Scientist: What surface does this antibody Fv cover? Its target is a CC/Se motif family (seleno)protein from Sporomusaceae.

The target sequence is: MLTFTEPARSLAREKKKPVYLEMAPIINECCFAMRESPAVRFGEPRDKSLYQLASIEGLSVYVPKELPDIPLKINVRNILGWKTLFVEGWKLA

The starting design is: VH: QVQLLESGAELARPGASVKLSCKASGYIFGPYIWQWVRQRPGQGLEWIGAIDADTGEIRYSQKFKGKATLTADTSSSTASMQLSSLASEDSAVYYCARLVPERAYWGQGTSVTVSS VL: DIQMTQSPSSLSASLGGKVTITCKANQDINKNLAWYQHKPGKGPRLLIYYASTLQSGISSRFSGSGSGRDYSFSISNLEPEDAATYYCLQYYSYAWTFGGGTKLEIK

This is the structural model for those sequences.
Amino acid sequence: MLTFTEPARSLAREKKKPVYLEMAPIINECCFAMRESPAVRFGEPRDKSLYQLASIEGLSVYVPKELPDIPLKINVRNILGWKTLFVEGWKLA
Amino acid sequence: QVQLLESGAELARPGASVKLSCKASGYIFGPYIWQWVRQRPGQGLEWIGAIDADTGEIRYSQKFKGKATLTADTSSSTASMQLSSLASEDSAVYYCARLVPERAYWGQGTSVTVSS
Amino acid sequence: DIQMTQSPSSLSASLGGKVTITCKANQDINKNLAWYQHKPGKGPRLLIYYASTLQSGISSRFSGSGSGRDYSFSISNLEPEDAATYYCLQYYSYAWTFGGGTKLEIK
Repeated sequence: MLTFTEPARSLAREKKKPVYLEMAPIINECCFAMRESPAVRFGEPRDKSLYQLASIEGLSVYVPKELPDIPLKINVRNILGWKTLFVEGWKLA
Repeated sequence: QVQLLESGAELARPGASVKLSCKASGYIFGPYIWQWVRQRPGQGLEWIGAIDADTGEIRYSQKFKGKATLTADTSSSTASMQLSSLASEDSAVYYCARLVPERAYWGQGTSVTVSS
Repeated sequence: DIQMTQSPSSLSASLGGKVTITCKANQDINKNLAWYQHKPGKGPRLLIYYASTLQSGISSRFSGSGSGRDYSFSISNLEPEDAATYYCLQYYSYAWTFGGGTKLEIK
């Protein structure tokens, strides 16, 4: 359940590269595992076997097989004049 | 604590080239955009340029076009800057940085000395 | 490239006091302005971006304001660790530009 905002879709098309979600390391604490929000990267992941290639809203997206089935939205933010993609809707998993 | 680890000090002759590198000691989640800044002795900070390691987009200060060449390797999480045609005014401390929404990571600075 | 004129070039102030530093751009930069702190032997530290937005984890003793071409930065309740050189940075254009810097001494 992964979607893009219109600005995010436009930015991704402009870059003319596939997108992949890089999962953060799992942080194990006493009684549960925690994970930071995934990073949004352009290009192909190094180990494609960990991913499923999908077409989402006209974009080629490498979706991690371990990505939780929760509503996630890829949006754009501006970091000192650089437009970058990030994931919204990430909950502690 | 994640740190940016820069290559060591460089001593070069005029007209030579040097390549500085910068690598994160751990995972930094967020945009893979690397910045380069320098400070000449007794001078303020100068922005050199930046590279998006994922897309290959590069931006240069007009002053440093032709002087600096930025590259990045996403598989090793390393950014590099080559400085060519070195002159005495290129003697400076050079910093790399990664900027993410929550935090900025800066290297300790790498000294480049150009002497005849 | 956009030029940034920062003043003063240096200043001295007492603990617990307040200082104000200004930057003027040679064109409208639409609040695309950041303030950095730089201490010898360390990399620069981002304090404020978008003219007035405090970076996460930075003390509210730091503040910024301005629009168009004219921007101000202030430090209240000065502490000994505030001794540093401060720089404005415009990121409106493709190429960033630092101001000339302001060296702050705490007496």

Colleague: It covers strands and loops, with a hydrophobic patch at Ile79, Leu80 and Trp82 and positive charges at Lys15, Lys17, Arg41 and Arg77. Target residues have no prefix, H: and L: mark the heavy and light chains, and numbering is sequential along each. All structures are computed, and each change's effect is inferred from a model's assessment of the interface, not measured.

Scientist: With the starting design as the reference, what do H:Y27E and H:E57S do together?

Colleague: Predicted binding is reduced. H:Tyr27 in CDR-H1 rests on Pro25, whereas glutamate finds no lasting partner. In CDR-H2, serine keeps H:Glu57's contact with Trp82 but loses its salt bridge to Lys15. Either loss could matter.

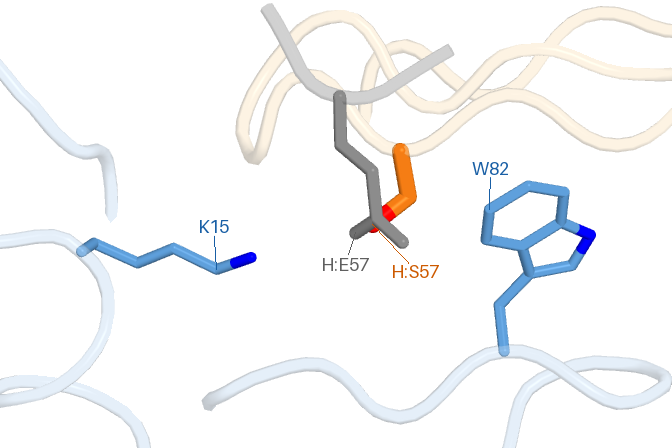
H:E57S near Lys15 and Trp82, with the old side chain gray, the new one orange and target residues blue. Dashes in these pictures mark polar contacts in a single prediction; only those that persist from model to model count as bonds in the text.

Scientist: What about H:Q35G, H:R59L and H:P101S?

Colleague: That mutant is a poorer predicted binder. Glycine gives up H:Gln35's faint contact with Trp82. Leucine still lies against Trp82 but cannot make H:Arg59's hydrogen bond to the Gly81 backbone. In CDR-H3, serine trades proline's packing on Arg77 and Ile79 for a hydrogen bond to Arg77.

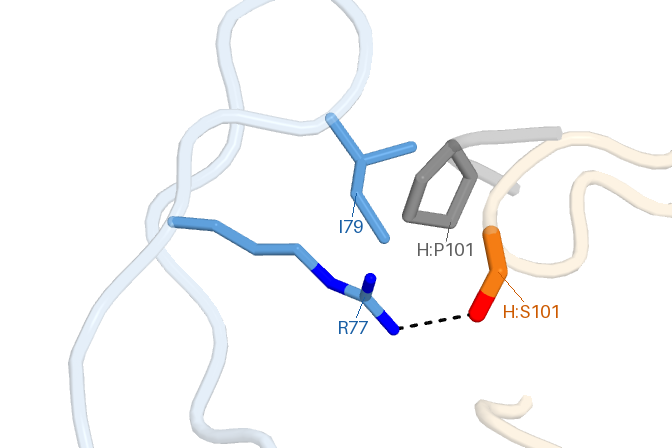
H:P101S beside Arg77 and Ile79.

Scientist: And H:F29P alone?

Colleague: Predicted binding is improved, so this becomes the reference. Phenylalanine covers Ala24, Pro25 and Ala39, while proline only grazes Glu36, although H:Tyr27 now reaches Ala24. The contacts hardly explain the gain; perhaps proline favors a useful loop shape.

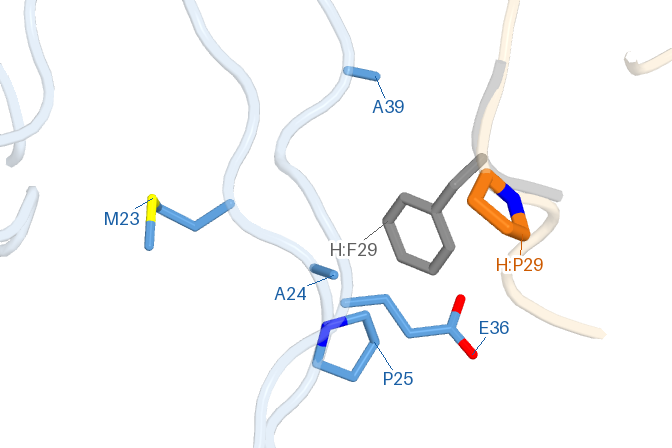
H:F29P with Met23, Ala24, Pro25, Glu36 and Ala39.

Scientist: How does H:I33V fare?

Colleague: It is expected to be a weaker binder. Both side chains sit against Trp82, but valine is one carbon shorter and probably fits the indole ring less snugly.

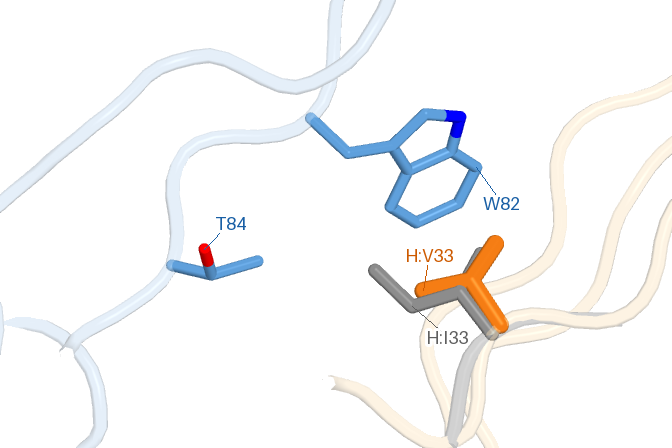
H:I33V beside Trp82 and Thr84.

Scientist: What happens with H:Y32K?

Colleague: Predicted binding is essentially unchanged, and the reference stays. Tyrosine lies against Arg41 and hydrogen-bonds to it. Lysine keeps the packing but brings a like charge close, as H:Arg98 now does too. A new hydrogen bond from the H:Gly30 backbone to Arg41 may compensate.

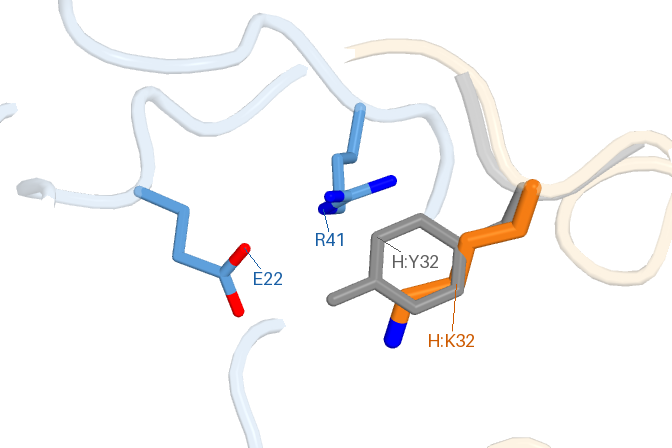
H:Y32K near Glu22 and Arg41.

Scientist: Suppose we combine H:I33F, H:Q35K and H:T55Y?

Colleague: The mutant is much less likely to bind, by the model, which cannot place it reliably. In the reference, H:Ile33 and, faintly, H:Gln35 meet Trp82, while H:Thr55 sits against Lys15 and Phe42. Larger side chains may crowd these spots, but no single change can be blamed.

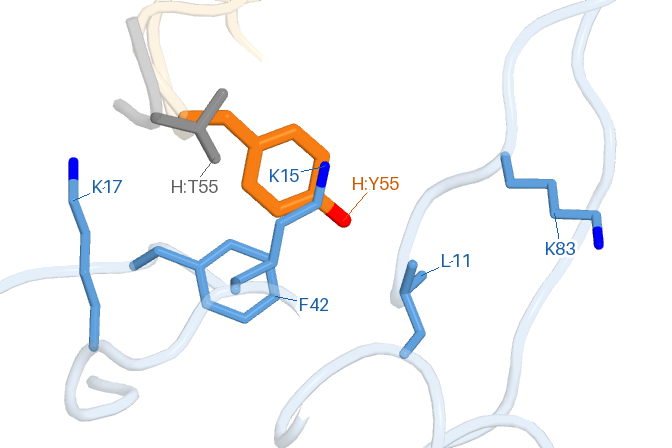
H:T55Y with Leu11, Lys15, Lys17, Phe42 and Lys83.

Scientist: What of H:Y32E with H:P101N?

Colleague: This is a better predicted binder, and both changes enter the reference. Glutamate replaces tyrosine's hydrogen bond and packing with a salt bridge to Arg41. Asparagine only brushes Arg77 and Ile79, where proline packed, and L:Tyr91 gains contact with Gly81. The charge pairing is a plausible cause, though neither change is isolated.

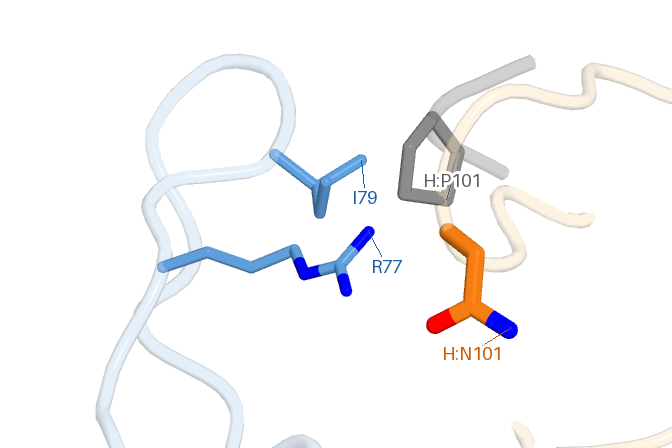
H:P101N next to Arg77 and Ile79.

Scientist: How about H:D54I, H:L99W and L:Y91L?

Colleague: Predicted binding is sharply reduced, with no dependable binding arrangement. Isoleucine cannot reproduce H:Asp54's salt bridge to Arg41. H:Leu99 fits against Ile79 and Leu80, where tryptophan may be too bulky, and L:Tyr91 in CDR-L3 covers Leu80 and Gly81. Both the charged and hydrophobic patches are probably disturbed.

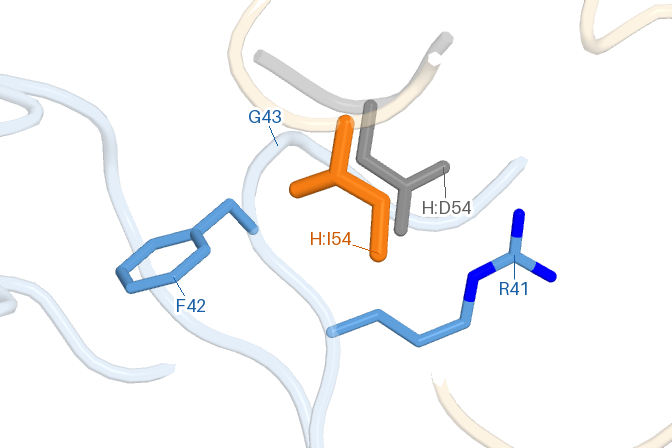
H:D54I near Arg41, Phe42 and Gly43, with the mutant laid onto the reference's pose.

Scientist: What does H:D52Y do?

Colleague: It leaves predicted binding about the same, so it is not kept. Aspartate contacts Trp82, and the tyrosine ring extends to Thr84 as well. The H:Gly30 backbone gains a hydrogen bond to Arg41, but H:Glu57 shifts its packing from Trp82 to Lys15, so gains and losses may cancel.

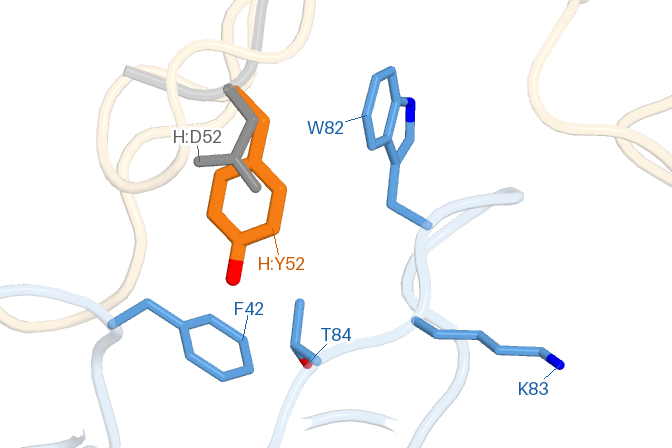
H:D52Y with Phe42, Trp82, Lys83 and Thr84.

Scientist: And H:G30E plus H:E102M?

Colleague: Expect a much weaker binder. H:Gly30 lies just within reach of Glu22, Ala39 and Arg41, whereas glutamate there forms a salt bridge with Arg77. Methionine loses H:Glu102's slight contact with that arginine. H:Leu99 also leaves Leu80, and L:Tyr91 leaves Gly81, suggesting that the new bridge comes with a poorer overall fit.

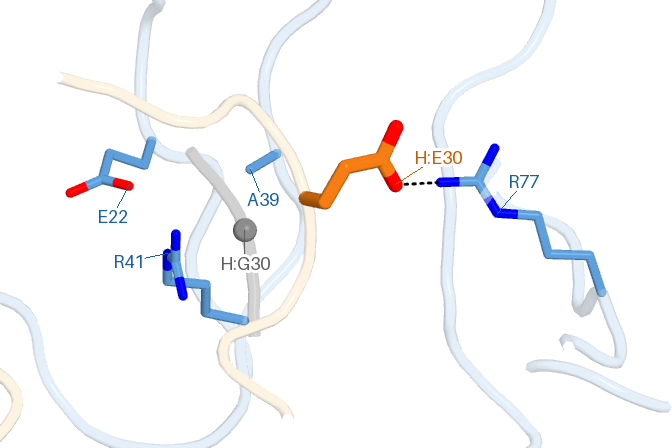
H:G30E with Glu22, Ala39, Arg41 and Arg77.

Scientist: What comes of H:Q35D and H:R59D?

Colleague: They make a far poorer predicted binder. Position 35 loses its light touch on Trp82. At 59, the short aspartate drops the hydrogen bond to Gly81 and scarcely reaches Trp82, although L:Tyr94 now meets that ring. Acidic groups probably suit this uncharged patch badly.

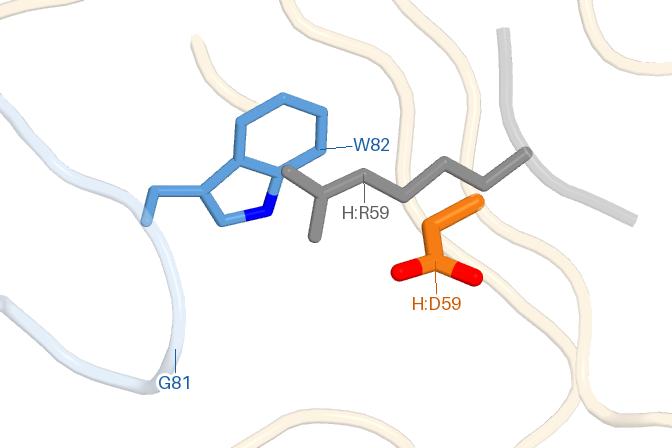
H:R59D beside Gly81 and Trp82.

Scientist: What about H:G56D?

Colleague: Predicted binding hardly moves, and the reference stands. Glycine has no stable contact, while aspartate forms a salt bridge with Lys17. Such a pair may gain little over what both charges already get from water.

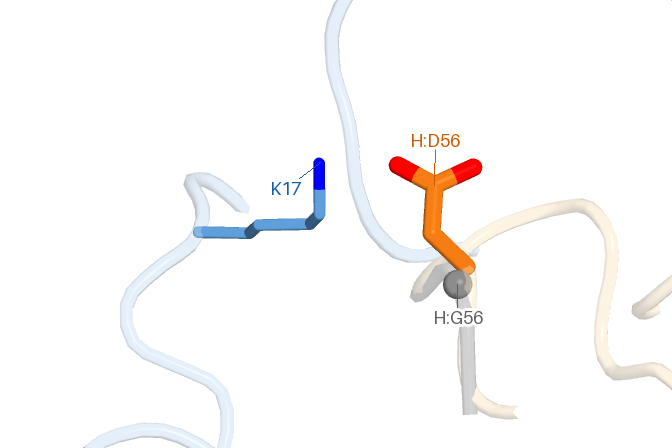
H:G56D beside Lys17.

Scientist: And H:P29L, H:D52Y and H:G56D together?

Colleague: The mutant is more likely to bind, by the model, and becomes the reference. Leucine settles against Glu22, Ala24 and Ala39, where proline only skimmed Glu22 and Ala39. H:Tyr52 again spans Trp82 and Thr84, H:Asp56 pairs with Lys17, and the H:Gly30 backbone bonds to Arg41. The changes at 52 and 56 were each neutral alone, so the gain may come from leucine or from the combination.

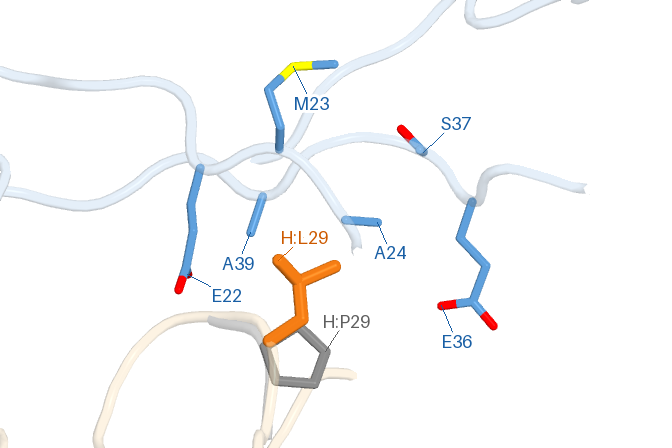
H:P29L with Glu22, Met23, Ala24, Glu36, Ser37 and Ala39.

Scientist: How do H:G30Y and H:L99I fare?

Colleague: Predicted binding is greatly reduced. The glycine backbone hydrogen-bonds to Glu22 and Arg41, while tyrosine loses that hold and merely grazes Arg41 and Arg77. Isoleucine at 99 keeps Leu80 but loses Ile79. As with glutamate, a side chain at 30 may prevent close approach, though both replacements came with another change.

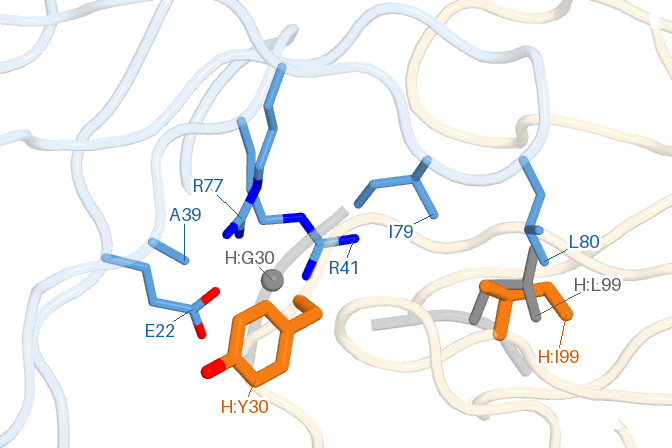
H:L99I and H:G30Y with Glu22, Ala39, Arg41, Arg77, Ile79 and Leu80.

Scientist: What happens with H:I28L and H:N101G?

Colleague: Predicted binding is about level, so neither is carried forward. Position 28 has no lasting target contact with either side chain. H:Asn101 packs and hydrogen-bonds with Arg77 in this reference, whereas glycine only brushes Arg77 and Ile79. That hydrogen bond appears dispensable.

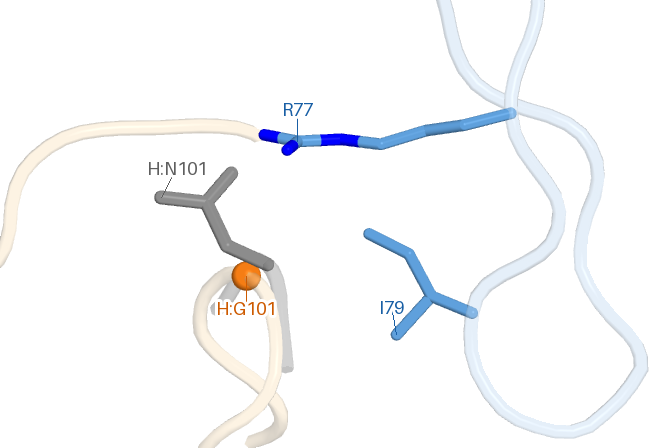
H:N101G near Arg77 and Ile79.

Scientist: And H:L99M?

Colleague: It is expected to bind about as well, and leucine stays. Methionine contacts Ile79 and Leu80 just as leucine does, probably because it is similarly sized, hydrophobic and flexible.

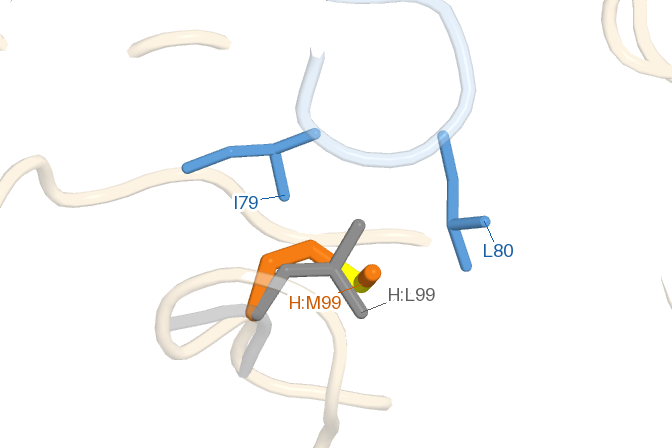
H:L99M beside Ile79 and Leu80.

Scientist: Which design comes out best overall?

Colleague: The one carrying H:F29L, H:Y32E, H:D52Y, H:G56D and H:P101N relative to the start. It is a far better predicted binder, with a confidently modelled interface.

Its sequence is: VH: QVQLLESGAELARPGASVKLSCKASGYILGPEIWQWVRQRPGQGLEWIGAIYADTDEIRYSQKFKGKATLTADTSSSTASMQLSSLASEDSAVYYCARLVNERAYWGQGTSVTVSS VL: DIQMTQSPSSLSASLGGKVTITCKANQDINKNLAWYQHKPGKGPRLLIYYASTLQSGISSRFSGSGSGRDYSFSISNLEPEDAATYYCLQYYSYAWTFGGGTKLEIK

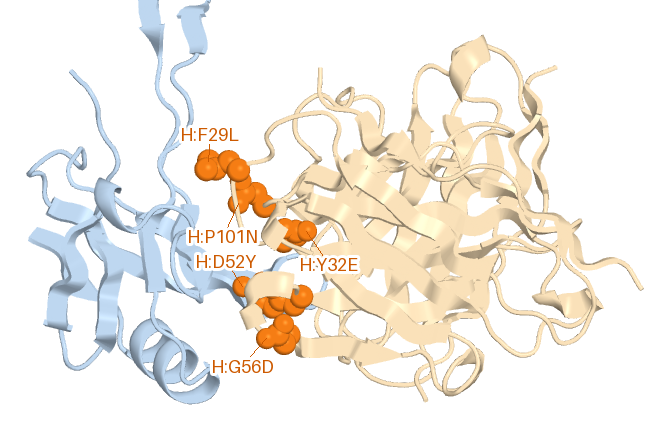
The final complex, with the target pale blue, the binder pale orange and side chains that differ from the start as orange spheres.

Scientist: So what does this target want from a binder?

Colleague: The predictions favor a close fit around Ile79, Leu80 and Trp82. Isoleucine beats valine at H:33, and leucine or methionine suits H:99. H:Tyr52 and L:Tyr91 add aromatic packing, while H:Arg59 and L:Trp96 both pack and hydrogen-bond to the target backbone.

Nearby, the favored design sets acids against positive charges: H:Glu32 and H:Asp54 at Arg41, H:Asp56 at Lys17, H:Glu57 at Lys15 and H:Glu102 at Arg77. An extra salt bridge alone need not help, however. In CDR-H1, it has tyrosine at H:27 on Pro25, leucine at H:29 on Ala24 and Ala39, and glycine at H:30, whose backbone bonds to Glu22 and Arg41.

The predictions argue against shortening H:Ile33. Less certainly, because these changes came in groups, they disfavor side chains at H:30, large aromatics at H:33 or H:99, replacing H:Gln35 or H:Arg59, and removing the acids that pair with Arg41 and Lys15.